# Mutating a helical minibinder against a bacterial phosphatase

The target is a low molecular weight protein-tyrosine-phosphatase from Bacillota, a type of enzyme that removes phosphate from tyrosine residues.

Target sequence: MNVLFVCTGNTCRSPMAQYFFNKIVEEKGLPHEALSVGLFAFDGDPASENAVIAMQEEGIDLSPHKATRIFAEITQQADLILTMGKGHKEALLQLYPELENKVYTLKEYVGEEGDVADPFGGDIEVYRQTAQELKELIQKLIARLEKEGAENGEDSHRG

Starting binder, a 74-residue minibinder: MRKLSLKDKIKFINIIAEVFGDHFGKLMENEEFRKAFYEMEEEIMKAETSEDLKKIMEKYHDVFARVYKELYRR

Computed backbone of the complex, before any changes:
Amino acid sequence: MNVLFVCTGNTCRSPMAQYFFNKIVEEKGLPHEALSVGLFAFDGDPASENAVIAMQEEGIDLSPHKATRIFAEITQQADLILTMGKGHKEALLQLYPELENKVYTLKEYVGEEGDVADPFGGDIEVYRQTAQELKELIQKLIARLEKEGAENGEDSHRG
Amino acid sequence: MRKLSLKDKIKFINIIAEVFGDHFGKLMENEEFRKAFYEMEEEIMKAETSEDLKKIMEKYHDVFARVYKELYRR
């Protein structure tokens, strides 16, 4: 499954989500991959310094991340699009109405309310709190994907 | 051929503000951002389709992204 995370600048929230997701699915051997984009982003911009620091404290090197501005083809290739906030979700649906069946906020997809708050402009502690929140949300996301894969069970070899 | 209603256009303007979240008020204090946002509002009110909205977003993307990116530099 190809997952696309979306935020405003693609320098904080959505790259954190992407890197948590990709690390956990790799560790678990799951057939999933994530990318991330921003609605108001410049291609090639690095992740925020505080995002890199906060993620390194979680054992993840975010420094290779380069921002990507959203484009139509990347939305079409995604099986699931997960936005950091309701505003991002609604913007996508207005710009790409055909996506309505695969766009959710990350929180609503895992059964929670609200948005992942933008840490931009905050100090390192705000970024740490955001990283911890995203880690927990991504764990819930992956648990949901594992459950759906088990329910679809392609090979139920039982002794 | 989906045509945008007046409500769709007003909703899209509000959605763009929501994309910037709590930063929108501070962004509107920036003269360049504020002027661009009002110009974008006028263009959205003339839009007829989602394709028109995409063209408007393309036109204003760089100024909004740049002022947002630089908001907390000074």

The site spans a helical stretch of the target, from K86 to P97, and loops carrying T8, L39 to F42, D45, R69, D118, F120 and G121. The binder faces it mainly with helices 1 and 4.

Each variant is built on the best design so far, called the template, and compared with it. All structures and binding effects here come from computation, not from measurement.

## E18Q/F20L

Problem: In helix 1, binder E18 grazes target G87, while F20 rests against target T8 and F40. How is E18Q/F20L expected to compare with the template?

Solution: Binding is likely much weaker, so the template stays. Q18 still grazes G87, and L20 keeps F40 but loses T8. Binder I16 picks up F40, while the salt bridge from binder E58 to target R69 disappears. Leucine may underfill the aromatic ring's space, though neither mutation is tested alone.

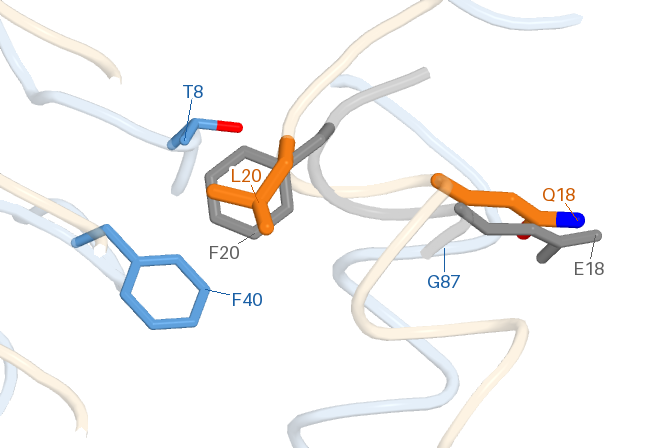
E18Q/F20L beside target T8, F40 and G87, with old side chains gray, new ones orange and target residues blue. Here and below, any dashes link polar atoms that lie close in one sampled model; the discussion ignores those that don't recur across predictions.

## E58A/D62N

Problem: In helix 4, binder E58 forms a salt bridge with target R69, and D62 touches target F42. What does E58A/D62N do to predicted binding?

Solution: It impairs it, and the pair is dropped. N62 keeps F42, but A58 hardly reaches R69. Removing both acids may leave that arginine without a charged partner.

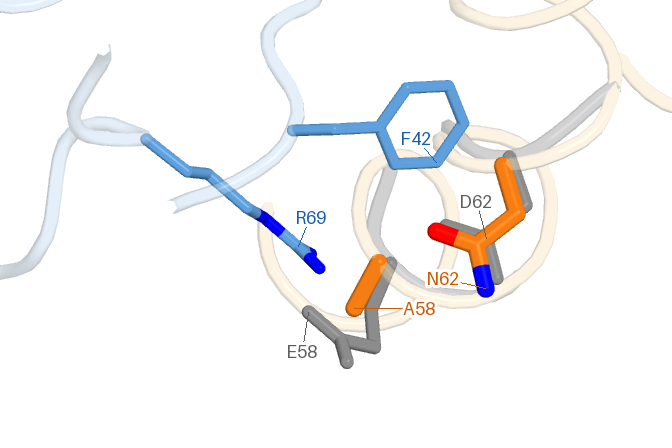
E58A/D62N with target F42 and R69.

## K54L

Problem: Binder K54, in helix 4, lies against target L95 and Y96 and hydrogen-bonds to the L95 backbone. Does K54L compromise recognition?

Solution: No, predicted recognition is about the same, and the template is unchanged. L54 loses the hydrogen bond but touches both residues. Leucine probably substitutes for the nonpolar stem of lysine.

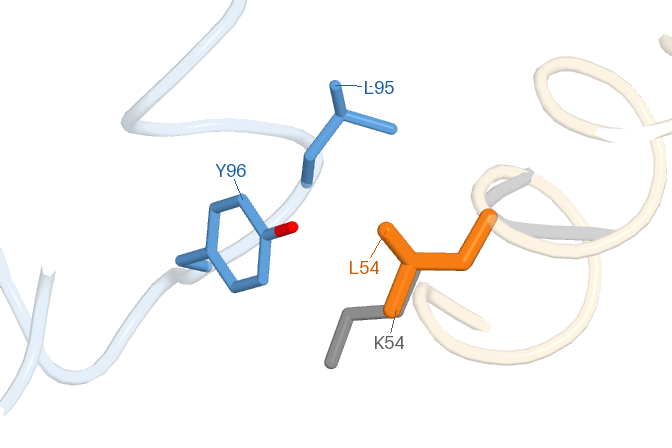
K54L with target L95 and Y96.

## K11L

Problem: Binder K11, in helix 1, makes a salt bridge with target E90. What is the expected outcome of K11L?

Solution: Binding is likely impaired, so K11 stays. L11 only brushes target Q94, and binder H23 loses contact with target F120. A neutral, greasy side chain is presumably a poor partner for the glutamate.

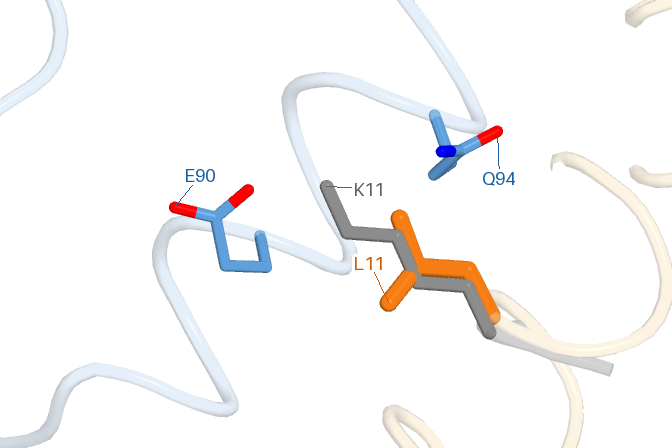
K11L with target E90 and Q94.

## L6R

Problem: Binder L6, in helix 1, has no lasting contact with the target. What does L6R do to binding?

Solution: It enhances predicted binding, and this variant becomes the template. R6 makes no lasting contact either, so the interface does not explain the gain.

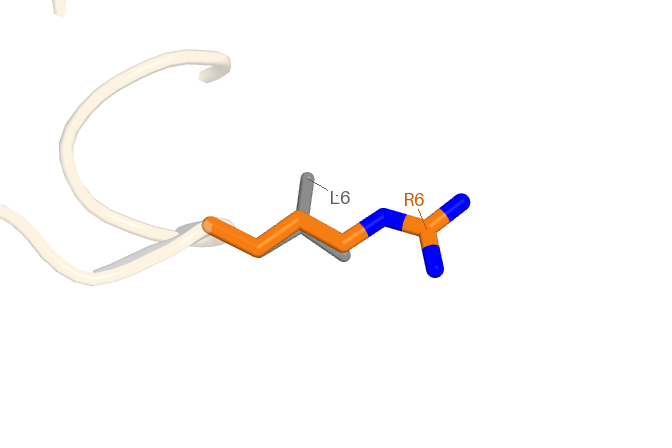
L6R, with no target residue close enough to draw.

## R2K

Problem: Binder R2 sits in the N-terminal loop, without a stable target contact. Does R2K compromise recognition?

Solution: No, recognition is predicted to be unaffected, and R2 is kept. K2 retains the charge and likewise forms no stable contact, so little seems to change.

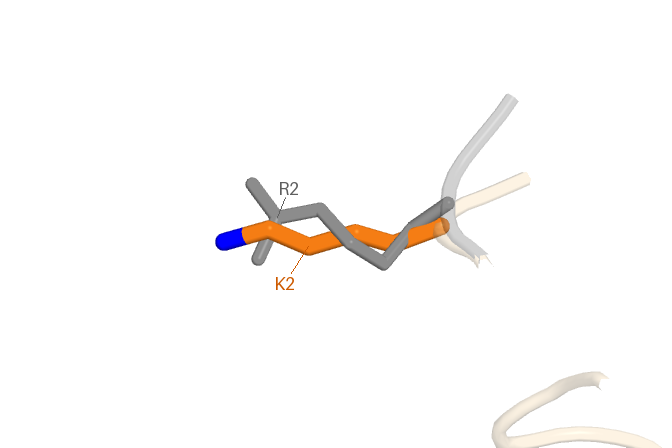
R2K, with no target residue near enough to show.

## H61F

Problem: Binder H61, in helix 4, nestles among target F40, F42 and R69, hydrogen-bonding to R69 and the backbone of target A41. How should H61F compare with the template?

Solution: Binding is likely weaker, and the template stands. F61 touches all these residues but cannot make the hydrogen bonds, and binder D62 loses F42. In this template, the extra packing may not repay the lost polar contacts.

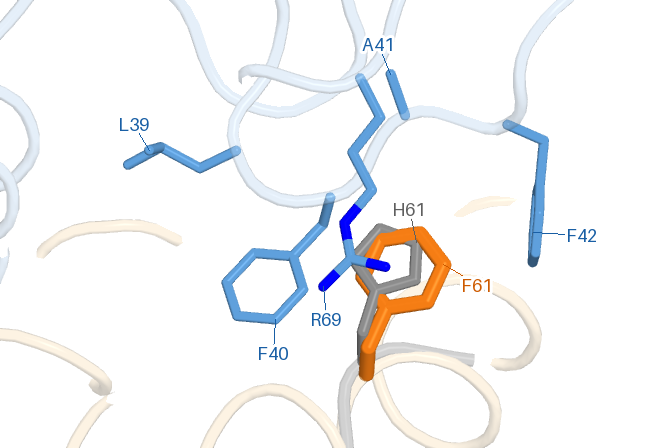
H61F with target L39, F40, A41, F42 and R69.

## V19N

Problem: Binder V19, in helix 1, fits among target T8, L39, F40, G87 and H88, with a backbone hydrogen bond to T8. What does V19N do to binding?

Solution: It sharply impairs predicted binding and is discarded. N19 keeps the T8 bond and the H88 contact and adds a hydrogen bond to the G87 backbone, but the other packing goes. In this setting, an amide seems a poor trade for valine's snug fit.

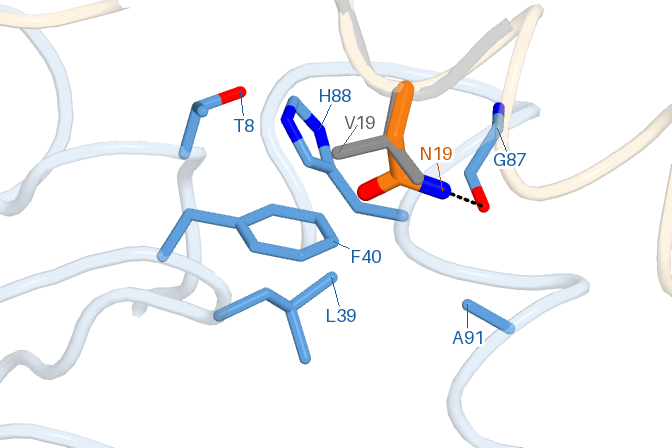
V19N with target T8, L39, F40, G87, H88 and A91.

## V19S/M57L

Problem: Binder V19 fills that same pocket, while M57, in helix 4, leans on target F40 and L95. Does V19S/M57L compromise recognition?

Solution: Yes, severely in the prediction, so neither mutation is kept. L57 preserves methionine's contacts, whereas S19 retains only the backbone bond to T8. Lost packing at 19 could contribute, but the pair does not separate it from an effect of M57L.

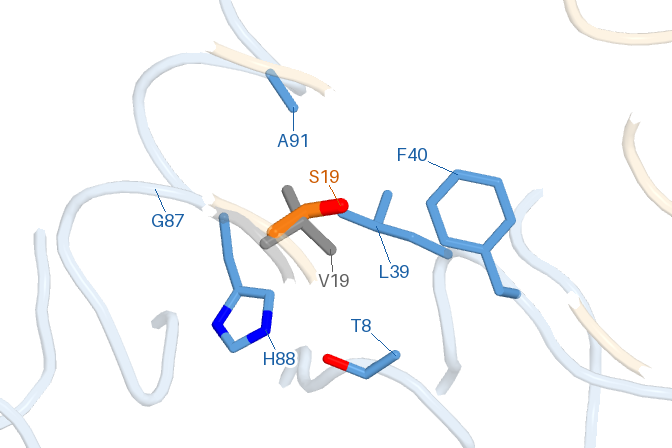
V19S with target T8, L39, F40, G87, H88 and A91.

## Y72F

Problem: Binder Y72, in the C-terminal loop, rests on target F120. What outcome is expected for Y72F?

Solution: Binding is likely comparable, leaving the template as it is. F72 touches F120 and also target G121, which suggests that the hydroxyl is dispensable.

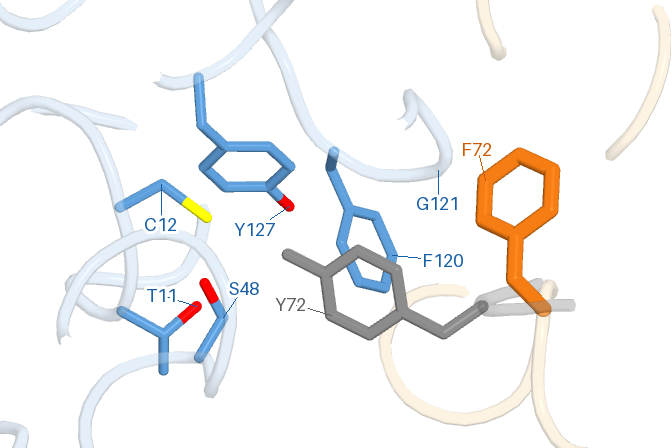
Y72F with nearby target residues, including F120, G121 and Y127.

## K54L with R6 in place

Problem: In the current template, binder K54 touches target L95 and Y96 without the hydrogen bond. What does K54L do to binding here?

Solution: It leaves predicted binding essentially unchanged and is not adopted. L54 keeps both contacts. Binder R2 now reaches target P97, while binder H61 loses its hydrogen bond to target R69. Again, the charge at 54 appears unnecessary.

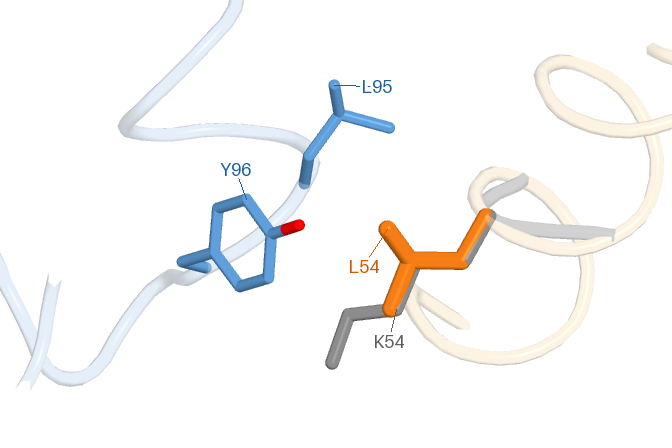
K54L against target L95 and Y96.

## L53G

Problem: Binder L53, in helix 4, only skims target Q94 and L95. Does L53G compromise recognition?

Solution: Yes, predicted recognition suffers, so L53 stays. G53 has no lasting target contact. Elsewhere, binder F12 loses target L95, V19 loses target G87, and E58 loses its salt bridge. These scattered losses suggest that the leucine helps hold the binder's helices in position.

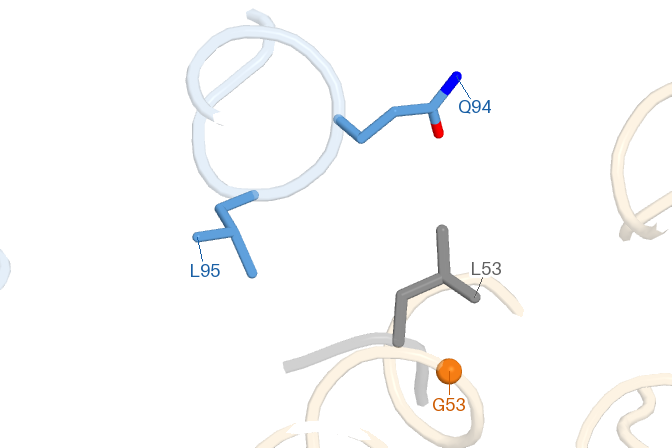
L53G with target Q94 and L95.

## F20L/E58L

Problem: Binder F20 contacts target T8 and F40, and E58 pairs with target R69. How is F20L/E58L expected to fare?

Solution: Binding is likely far weaker, and the template is retained. The binder cannot be placed on the target with confidence, so there are no new contacts to interpret. Both variants containing F20L fare badly, which casts suspicion on it without isolating it.

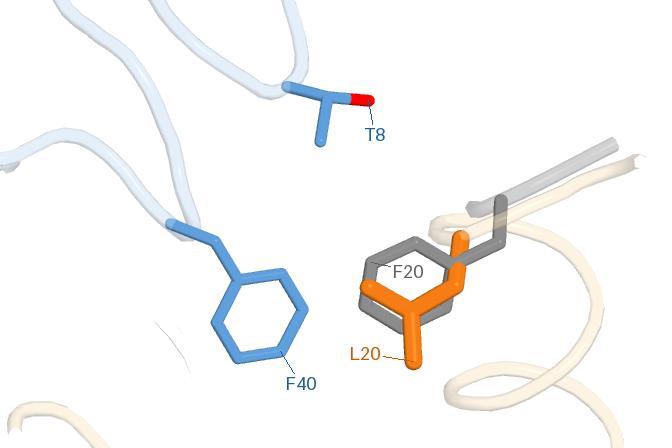
F20L with target T8 and F40.

## A65S

Problem: Binder A65, in helix 4, tucks against target F40 and F42. What does A65S do to binding?

Solution: It weakens predicted binding and is set aside. S65 touches the same rings, so the contacts alone do not explain the loss. A hydroxyl may be unwelcome on this nonpolar patch, and serine also favors helices less than alanine does.

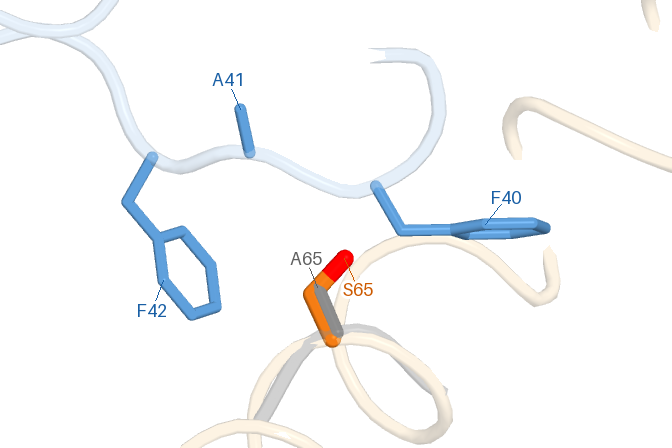
A65S with target F40, A41 and F42.

## K54Q/E58I

Problem: Binder K54 lies along target L95 and Y96, and E58 bridges to target R69. Does K54Q/E58I compromise recognition?

Solution: No, predicted recognition holds about level, and the template stays. Q54 keeps both contacts and hydrogen-bonds to the L95 backbone. I58 scarcely meets R69, but binder D62 takes over the salt bridge. That backup, unavailable in E58A/D62N, may explain the tolerance.

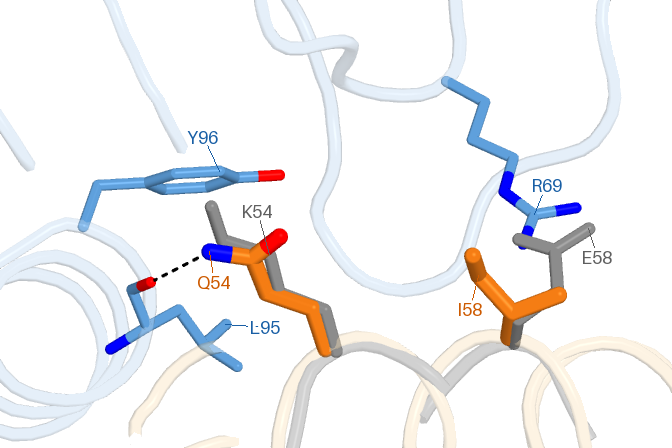
K54Q/E58I with target R69, L95 and Y96.

## H61L

Problem: Binder H61 contacts target F40, F42 and R69, with hydrogen bonds to target A41 and R69. What outcome is expected for H61L?

Solution: Binding is likely much worse, so the mutation is rejected. L61 touches only F40. Binder D62 leaves F42 and replaces E58 as the partner of R69. Leucine offers neither hydrogen bonds nor a flat ring, which may be why it fares worse than phenylalanine.

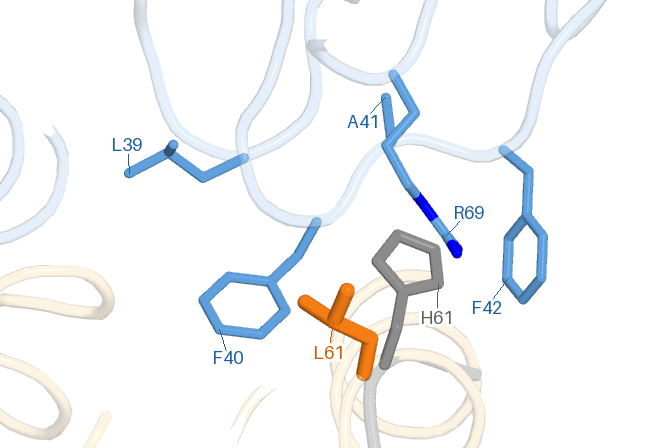
H61L with target L39, F40, A41, F42 and R69.

## I15G/H61F

Problem: Binder I15, in helix 1, presses against target E90 and A91, while H61 sits among target F40, A41, F42 and R69. What does I15G/H61F do to binding?

Solution: It enhances predicted binding, and the pair enters the template. G15 only grazes target G87 and E90, and F61 contacts all of histidine's neighbors. Binder F12 gains target A91 and L53 settles against target Q94, while H23 loses target F120 and D62 loses F42.

H61F alone was unfavorable on the same template, so I15G makes the difference, though whether it would help without F61 is untested. Removing bulk at 15 may let the binder seat differently.

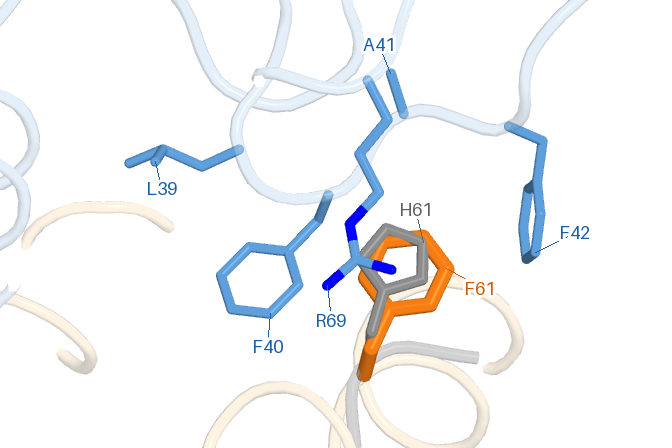
H61F beside target L39, F40, A41, F42 and R69.

## K11R

Problem: Binder K11 now touches target E90 without a salt bridge. Does K11R compromise recognition?

Solution: No, recognition is predicted to be much the same, and K11 remains. R11 also touches E90, and binder H23 regains target F120. Unlike leucine, arginine keeps a long, positive side chain near the acid, which probably suffices.

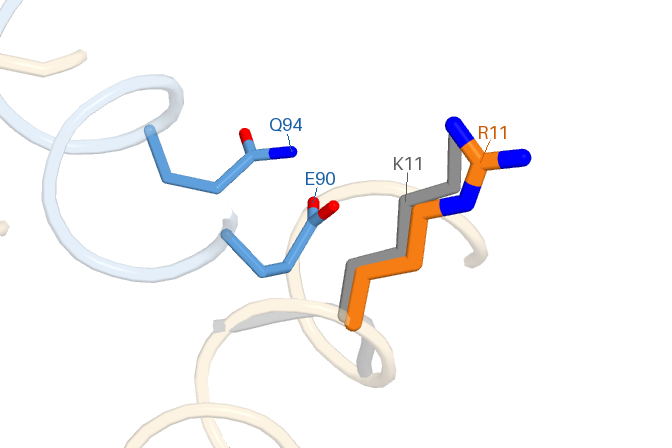
K11R with target E90 and Q94.

## V19S

Problem: Binder V19 still contacts target T8, L39, F40, G87 and H88, with its backbone bonded to T8. How is V19S expected to compare with this template?

Solution: Binding is likely comparable, and V19 is kept. S19 loses most of the packing but stays against H88 and makes backbone hydrogen bonds with T8 and H88. The contrast with V19S/M57L could reflect the H88 bond, the presence of G15 and F61, or the absence of M57L.

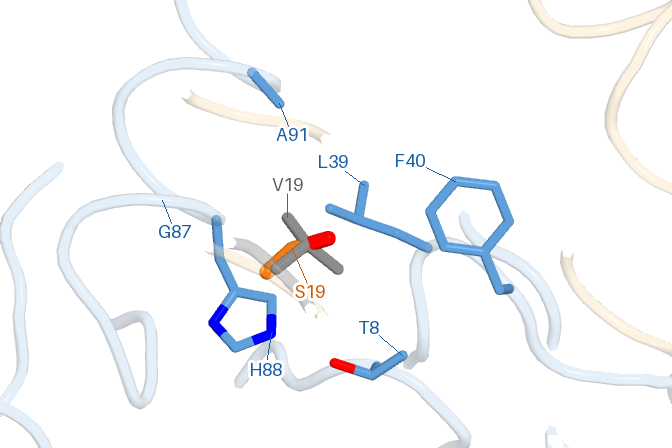
V19S beside target T8, L39, F40, G87, H88 and A91.

## The resulting design

The best design overall carries L6R/I15G/H61F. It is predicted to bind better than the starting binder, with a confidently modelled interface.

Final sequence: MRKLSRKDKIKFINGIAEVFGDHFGKLMENEEFRKAFYEMEEEIMKAETSEDLKKIMEKYFDVFARVYKELYRR

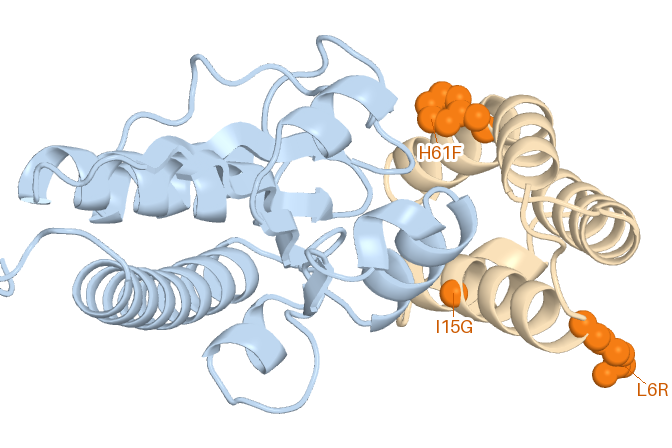
The final complex, with the target pale blue, the binder pale orange and the side chains that differ from the start as orange spheres.

## What this target wants from a binder

The predictions favor a nonpolar cluster around target F40 and F42, supplied by binder I16, V19, F20, M57, F61, F64 and A65. They favor alanine over serine at 65 and a ring at 61, with phenylalanine preferred only alongside G15. The ring at 20 looks worth keeping, although it was never changed alone. Valine is the safest choice at 19, where serine is tolerated in the final template.

Around this cluster, the predictions favor a positive side chain at binder position 11, facing target E90, and an acid at 58 or 62, facing target R69. Binder F12 and L53 support the contact near target Q94, while Y68 and an aromatic residue at 72 cover target F120. Position 54 accepts several side chains with a nonpolar stem, and arginine at 6 helps for reasons the contacts do not reveal.

The changes to avoid, on these predictions, are leucine at 11 or 61, asparagine at 19, glycine at 53, serine at 65, and removing both acids near target R69.